Interviewer: The target is a MoaD/ThiS family protein from Alphaproteobacteria, with this sequence: MRSEQIPDAAPAVVARLPGLLVDLFPGAPRRVEVTAETVGQMIEALDARWPGMRDRLCDSRPAIRKHINVFVDGERATLETRLPPGQEVFILTAISGG

The starting binder is an antibody Fv: VH: QVQLQESGPGLVKPSETLSLTCTVSGFSSIGYEDHWVRQAPGKGLEWLGVIYNTGSTRYNTPFTSRLTISVDTSKNQFSLKLSSVTAADTAVYYCAREDPVDTFHWGQGTLVTVSS VL: EIVLTQSPDFQSVTPKEKVTITCRASQSVHSNLHWYQQKPDQSPKLLIKHASELQSGIPSRFSGSGSGTDFTLTINSLEAEDAATYYCQQLQGLPKTFGQGTKLEIK

Backbone model:
């Protein structure tokens, strides 16, 4: 019996969005706090607030698109990567030729 | 240490094209966005446009018909062309690179004077 | 377009005084607002990133606060080298607009 259950603060992570994404979705800030335990959940939370973001970040399999890089602690992440509370997650576009 | 340096002619005749290049050194991040900003003498800062590292561009509305921003990633350079210039385009032109933590790294600026 | 309005346009101040400069956005920019210092013939120098993040190498007498539409740059105990023009910049939307500037001079 959990008689001492205290309401938890929702675990928040900080998504850092590339300028291209923010510019495509007016109103999206460059730094977004969302409740998520995985990268996949983070992307779903972003899409719920700005419909269409998931399609820009993921393909239909689903997987993160080849030209999108998601970094957690300096390492490339997948949709299954776990995110502890307070984690910063960088979403970057891949370098393209000029 | 990140450095940006503008280069190009400082004097341009009316109706001609203003052309500048920004050379970036000391920058190693894979994410960045490149901007041009100008400042007319005695005036404030005016954002002109951005080129993303994907090659896509966005221009401030008054400049959409006259401005082209391009990139040469092999030389770590990006460029500005502004056509049909008038005296109103006289300004100090700054290039800037925005890193993934939203810091603008500014060039020193170069004065371009539009005069006969 | 998001318009940034700074106040005051100009202020003449005595050293060691506290200076407050405000920036008001025409719509929410959340915390996506930067503060710059610009001296004559120099490029803008970033002081504060994301409304309140003091940049490395910037003296601690500078601080920023605010979110949404109302932002403040504070210089606590002004020094002579702080005479400059100060700009806010929003990065929330295109175009990436700047405030009109606030010029500080030493009395």
């Amino acid at each position: 019996m959990r008689s001492e259950q205290i309401p938890d603060a929702a675990p928040a992570v900080v998504a850092r969005l590339p300028g291209l994404l923010v510019d495509l979705f007016p109103g999206a800030p460059r730094r977004v706090e969302v409740t998520a335990e995985t990268v996949g959940q983070m992307i779903e939370a972003l899409d719920a607030r700005w419909p269409g973001m998931r399609d820009r970040l993921c393909d239909s399999r689903p997987a993160i698109r080849k030209h999108i890089n998601v970094f957690v602690d300096g390492e490339r992440a997948t949709l299954e990567t776990r995110l502890p509370p307070g984690q910063e997650v960088f979403i970057l576009t891949a370098i393209s030729g000029g | 240490q990140v450095q940006l340096q503008e280069s190009g002619p400082g004097l341009v005749k009316p109706s001609e094209t203003l052309s500048l290049t920004c050379t970036v050194s000391g920058f190693s991040s894979i994410g960045y966005e490149d901007h041009w900003v100008r400042q007319a003498p005695g005036k404030g800062l005016e954002w002109l446009g951005v080129i993303y590292n994907t090659g896509s561009t966005r221009y401030n509305t008054p400049f959409t018909s006259r401005l082209t921003i391009s990139v040469d990633t092999s030389k770590n350079q990006f460029s500005l062309k502004l056509s049909s210039v008038t005296a109103a385009d006289t300004a100090v032109y700054y290039c800037a690179r925005e890193d993934p933590v939203d810091t603008f790294h500014w060039g020193q600026g170069t004065l371009v004077t539009v005069s006969s | 377009e998001i318009v940034l309005t700074q106040s005051p346009d100009f202020q003449s101040v005595t050293p060691k005084e506290k200076v407050t400069i405000t920036c008001r956005a025409s719509q929410s920019v959340h915390s996506n607002l930067h503060w710059y210092q610009q001296k004559p013939d120099q490029s803008p120098k970033l002081l504060i990133k994301h409304a309140s993040e003091l940049q490395s190498g910037i003296p601690s007498r500078f601080s920023g606060s605010g979110s949404g539409t109302d932002f403040t740059l504070t210089i606590n105990s002004l020094e002579a080298e702080d005479a400059a023009t100060y700009y806010c910049q929003q990065l929330q939307g295109l175009p990436k607009t700047f405030g009109q500037g606030t010029k500080l001079e030493i009395k």

Where do the two meet?

Designer: All structures and outcomes here are computed predictions, not laboratory measurements. Binder residues carry VH or VL and are numbered sequentially along each chain, not by an antibody scheme; the rest belong to the target.

The site spans a helical stretch bearing Gly19, Leu20 and Asp23, a loop through Ala28, Pro29 and Arg30, and a largely hydrophobic patch around Phe90, Leu92 and Ile95. VH Glu33, VH Tyr52 and VL Leu94 meet the helix, while VH Glu98 and VH Asp102 form salt bridges with Arg30. VH Ile30, VH Pro100 and VH Val101 cover the patch, and VH Asn53 hydrogen-bonds to Thr93.

Interviewer: Is VH Val101→Arg worth synthesizing if my goal is tighter binding?

Designer: Yes, likely worth it: predicted binding improves. Valine in this CDR-H3 position rests against Phe90. Arginine keeps that contact and adds a salt bridge with Glu88, although it also brings a positive charge near Arg16. The long side chain seems to gain more from the acid than it pays in repulsion. This variant becomes the reference, the design on which further mutations are made and judged.

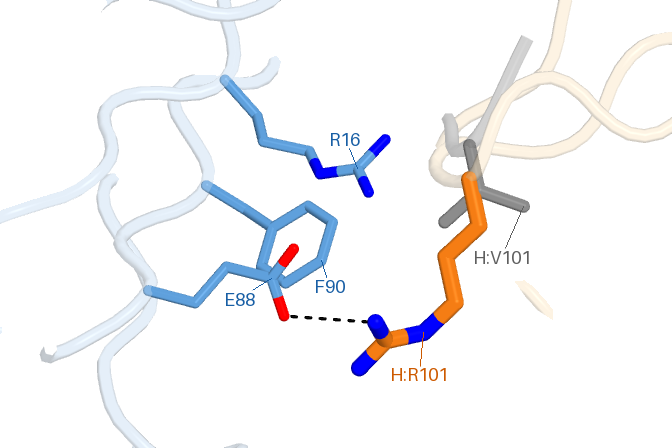
VH Val101→Arg beside target Arg16, Glu88 and Phe90, with the old side chain gray, the new one orange and target residues blue. Each close-up shows one of several predicted models, with close polar atoms joined by dashes; the discussion ignores those that don't recur across predictions.

Interviewer: Say whether VL Leu94→Tyr raises binding.

Designer: It doesn't; it lowers predicted binding sharply. The CDR-L3 leucine lies against Asp23. Tyrosine touches both Asp23 and Gly19, and elsewhere VH Tyr32 picks up Ile95, so the contacts alone don't explain the drop. The rigid ring may be hard to accommodate beside the helix. Leucine stays.

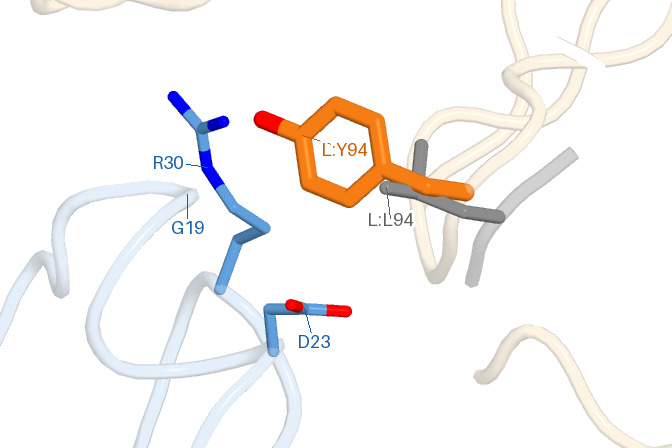
VL Leu94→Tyr with target Gly19, Asp23 and Arg30.

Interviewer: If we swap in VH Arg101→Ser, does the binder hold onto the target any differently?

Designer: Yes, it is predicted to lose some hold. Serine only grazes Arg16 and Phe90, the Glu88 salt bridge disappears, and VH Thr54 comes away from Thr93. Removing the like charge near Arg16 apparently cannot make up for so short a reach. The reference keeps arginine.

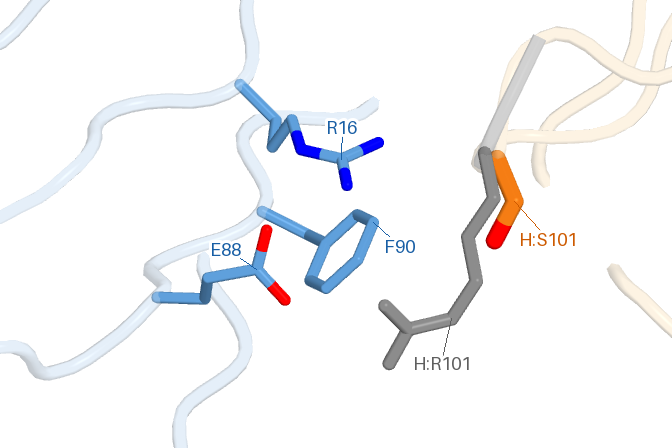
VH Arg101→Ser with target Arg16, Glu88 and Phe90.

Interviewer: Up, down or flat: how does VH Tyr52→Thr affect binding?

Designer: Down, and far down, in the prediction. This CDR-H2 tyrosine lays its ring over Gly19 and Leu20 and hydrogen-bonds to Asp23. The threonine variant has no reliable bound arrangement, so its contacts can't be described. Threonine also has a hydroxyl, but is probably too short to cover the helix or reach Asp23. Tyrosine remains.

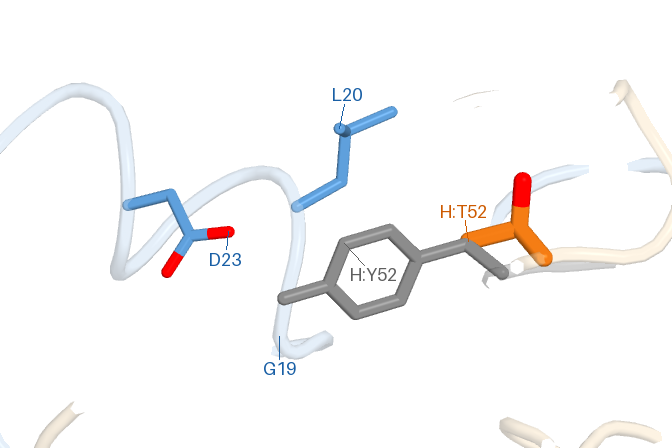
VH Tyr52→Thr, laid onto the earlier design's pose, with target Gly19, Leu20 and Asp23.

Interviewer: For tighter binding, is VH Ser56→Glu worth making?

Designer: Likely so, as modelled binding is better. Serine, also in CDR-H2, hardly reaches Leu20, whereas glutamate settles against it. No salt bridge appears for the new residue in this round, so the benefit may come from its methylene groups meeting the leucine. VH Glu56 joins VH Arg101 in the reference.

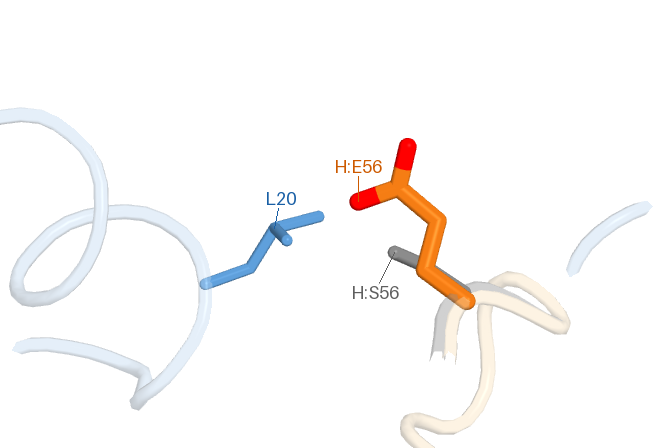
VH Ser56→Glu with target Leu20.

Interviewer: Does VL Lys96→Gln raise binding?

Designer: No, computed binding falls a long way. The CDR-L3 lysine sits near Arg30, a pairing of like charges, and glutamine makes no lasting target contact. Elsewhere, VH Tyr52 loses its hydrogen bond to Asp23, and VH Arg101 leaves both Glu88 and Arg16. I infer that lysine helps keep the wider interface in register, despite looking unfavorable locally. It is retained.

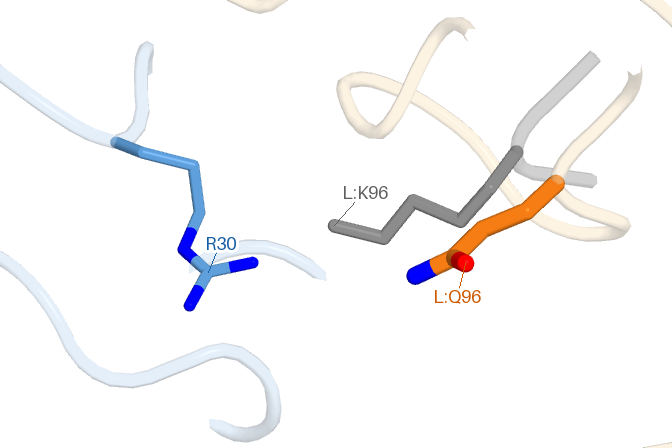
VL Lys96→Gln with target Arg30.

Interviewer: With VH Asn53→Asp swapped in, does the binder hold on any differently?

Designer: Yes, its predicted hold weakens. In the reference, this CDR-H2 asparagine hydrogen-bonds to both the backbone and side chain of Thr93 and touches Ile95. Aspartate keeps the side-chain bond and the Ile95 contact, leans on Thr93 and pairs backbone to backbone with Ser96, but the bond to the Thr93 backbone goes. An amide can donate a hydrogen to a backbone carbonyl and a carboxylate cannot, which plausibly accounts for the difference. Asparagine stays.

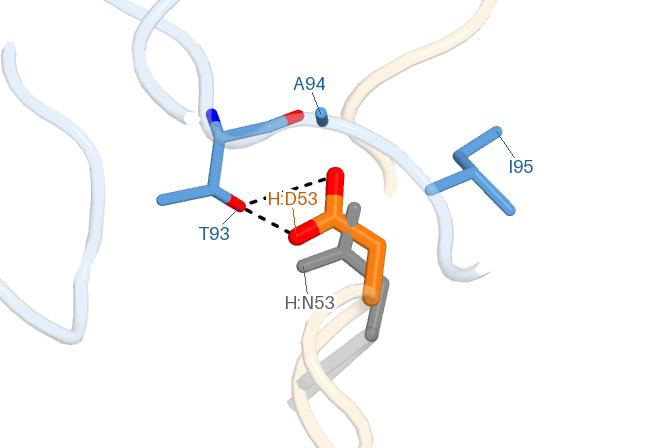
VH Asn53→Asp with target Thr93, Ala94 and Ile95.

Interviewer: Is binding up, down or flat with VL Leu94→Gly?

Designer: Down, by prediction. Glycine leaves only a trace of leucine's contact with Asp23. VL Lys96 gains a salt bridge to that aspartate and VH Ile30 reaches Asn69, but these don't compensate. With tyrosine also faring worse, the position seems to suit a medium-sized aliphatic side chain. The reference is unchanged.

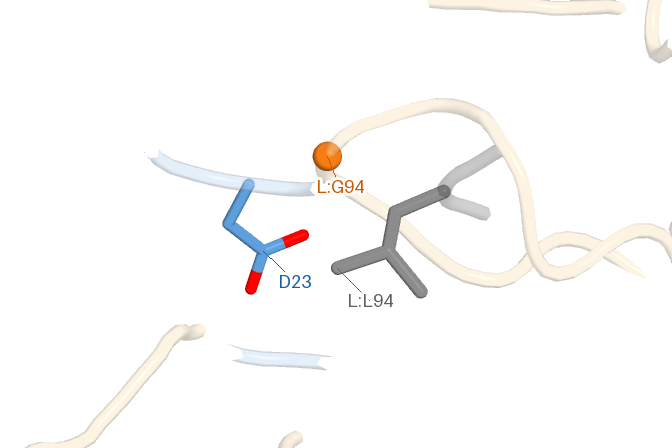
VL Leu94→Gly with target Asp23.

Interviewer: Would VH Glu33→Phe be worth synthesizing for a tighter binder?

Designer: No, it is expected to bind worse. The CDR-H1 glutamate hydrogen-bonds to the Gly19 backbone and, in this reference, forms a salt bridge with Arg30. Phenylalanine trades those for packing against Gly19 and Leu20. Its neighbors shift too: VH Tyr52 loses Gly19, VH Glu56 loses Leu20, and VL Lys96 replaces VH Arg58 as the salt-bridge partner of Asp23. New contacts with Thr93 don't rescue it, suggesting that this spot needs a polar partner. Glutamate is kept.

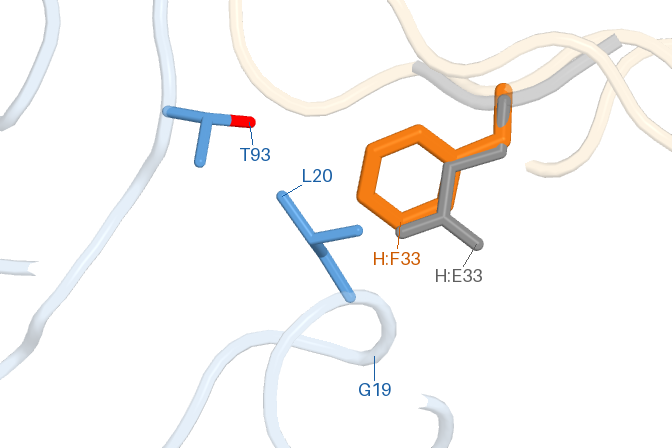
VH Glu33→Phe, with the old binder laid onto the new pose, beside target Gly19, Leu20 and Thr93.

Interviewer: Tell me whether VH Tyr52→Trp raises binding.

Designer: It doesn't; modelled binding drops. Tryptophan still covers Gly19 and Leu20 but lacks the hydrogen bond to Asp23. The bridge from VH Glu33 to Arg30 also goes, along with some packing at Leu92 and Thr93, while VH Asn53 gains Ala94 and the VL Leu91 backbone bonds to Arg30. An aromatic ring appears to do only part of tyrosine's job, and the mutation is set aside.

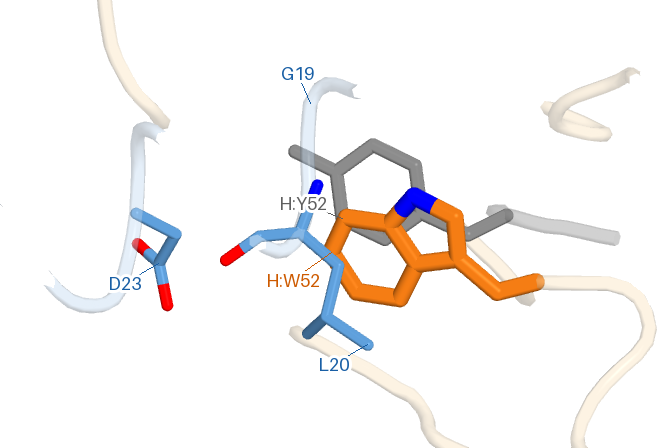
VH Tyr52→Trp with target Gly19, Leu20 and Asp23.

Interviewer: If we put in VH Tyr52→Leu, does the hold change?

Designer: Yes, the predicted hold is much weaker. As with threonine, no dependable pose emerges. Leucine is hydrophobic, but it offers neither a flat face for Gly19 and Leu20 nor a hydroxyl for Asp23. Both nonaromatic replacements suffer larger losses than tryptophan, which suggests that the ring matters. The reference keeps tyrosine.

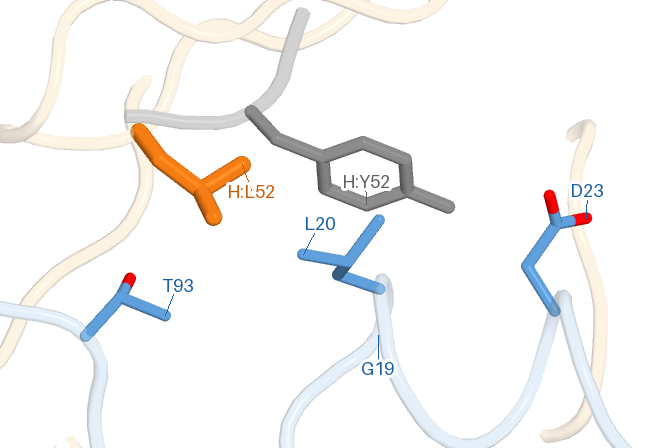
VH Tyr52→Leu with target Gly19, Leu20, Asp23 and Thr93.

Interviewer: Up, down or flat for VL Asn32→Glu?

Designer: Flat; predicted binding is about the same. The CDR-L1 asparagine brushes Pro29, Arg30 and Arg31. Glutamate lies against Arg30 and forms a salt bridge with Arg31, while VH Thr73 in the framework reaches Ile95. The cost of stripping water from the charged groups may cancel their attraction. The mutation isn't carried forward.

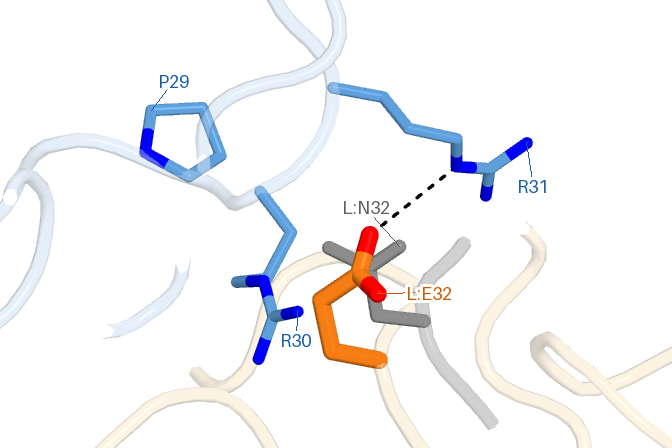
VL Asn32→Glu with target Pro29, Arg30 and Arg31.

Interviewer: If I want tighter binding, should I synthesize VH Glu33→Trp?

Designer: No, it is predicted to bind far worse. Tryptophan rests on Pro18 and Gly19, giving up the Gly19 backbone bond and the Arg30 salt bridge. VH Ile30 loses Leu92, and Asp23 again switches from VH Arg58 to VL Lys96. As with phenylalanine, packing seems a poor substitute for glutamate's polar bonds, and the extra bulk may deepen the loss. Glutamate stays.

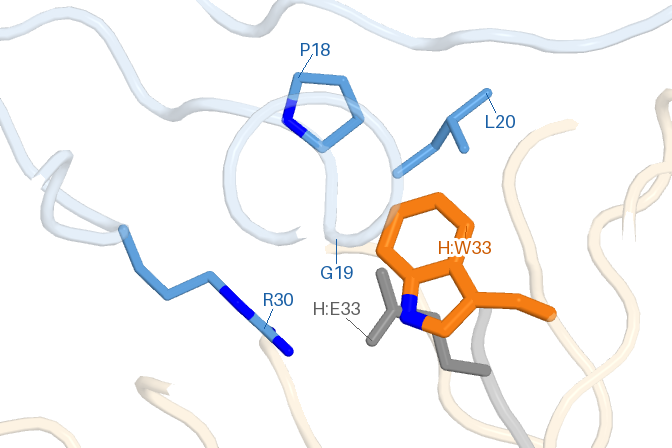
VH Glu33→Trp with target Pro18, Gly19, Leu20 and Arg30.

Interviewer: Say whether VH Asp102→Trp raises binding.

Designer: It does, in the prediction. The CDR-H3 aspartate forms a salt bridge with Arg30, whereas tryptophan spreads against Arg16, Arg30 and Arg31. An indole can lie along arginine side chains and attract their charge through cation–π interactions, which may be the advantage here.

Elsewhere, VH Glu33 loses its Arg30 bridge but settles on Gly19 and bonds to the Leu20 backbone, and VH Gly31 pairs backbone to backbone with Thr93. VH Tyr52 lets go of Gly19, and VH Glu56 of Leu20. The gain may therefore partly reflect a reseated interface. VH Trp102 enters the reference.

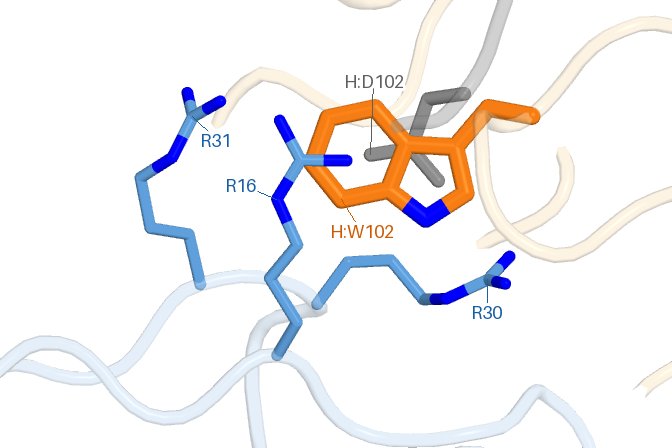
VH Asp102→Trp with target Arg16, Arg30 and Arg31.

Interviewer: Does swapping in VL Lys96→Ser alter the binder's hold?

Designer: Yes, the computed hold loosens. In this reference the lysine forms a salt bridge with Asp23, while serine finds no stable partner on the target. VH Tyr52 regains Gly19 but loses its hydrogen bond to Asp23, and VH Thr54 leaves Thr93. Added packing by VH Ile30 and VH Arg58 doesn't make up for it. Glutamine costs the same tyrosine bond, so lysine may help organize the contacts around Asp23. It stays.

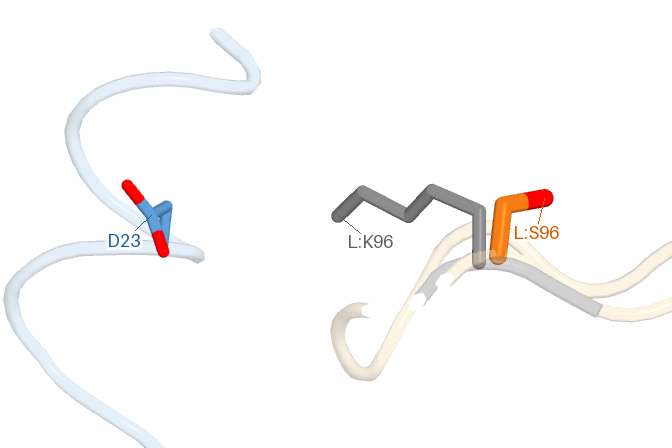
VL Lys96→Ser with target Asp23.

Interviewer: Which design comes out best overall?

Designer: The one carrying VH Ser56→Glu/Val101→Arg/Asp102→Trp, which is predicted to bind far better than the start and has a confidently modelled interface. Its sequence is: VH: QVQLQESGPGLVKPSETLSLTCTVSGFSSIGYEDHWVRQAPGKGLEWLGVIYNTGETRYNTPFTSRLTISVDTSKNQFSLKLSSVTAADTAVYYCAREDPRWTFHWGQGTLVTVSS VL: EIVLTQSPDFQSVTPKEKVTITCRASQSVHSNLHWYQQKPDQSPKLLIKHASELQSGIPSRFSGSGSGTDFTLTINSLEAEDAATYYCQQLQGLPKTFGQGTKLEIK

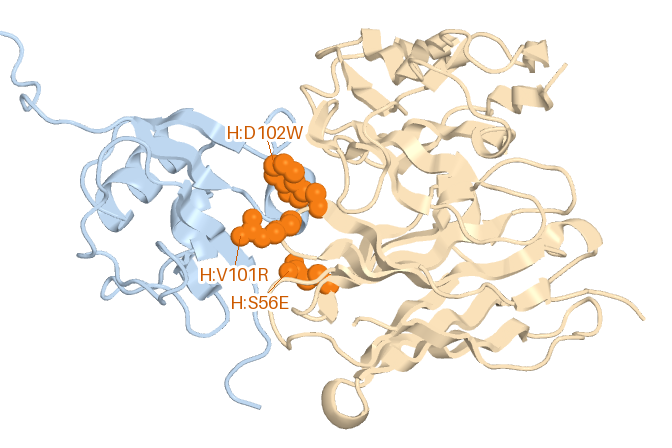
The whole final complex, with the target pale blue, the binder pale orange and the side chains of VH Ser56→Glu/Val101→Arg/Asp102→Trp as orange spheres.

Interviewer: What does this target want from a binder?

Designer: At the helix, the predictions favor glutamate at VH 33 to bond to the Gly19 and Leu20 backbone, and tyrosine at VH 52 to supply both a ring and a hydrogen bond to Asp23. Leucine at VL 94 and lysine at VL 96 complete the surroundings of that aspartate. At Thr93, they favor a hydrogen-bond donor, the asparagine at VH 53.

Against the target's arginines, they favor a broad aromatic face at VH 102, with VH Glu98 still pairing with Arg30. Long, charged side chains do best among those tried at VH 56 and VH 101, although their partners shift. In the final model VH Glu56 forms a salt bridge with target Arg56, while VH Arg101 only sits near Arg16, so its contacts there no longer explain its value.

The predictions argue against aromatics at VH 33, losing the ring or the Asp23 bond at VH 52, an acid at VH 53, a short residue at VH 101, glycine or tyrosine at VL 94, and neutralizing VL Lys96. An extra salt bridge, as at VL 32, is not enough by itself to improve predicted binding.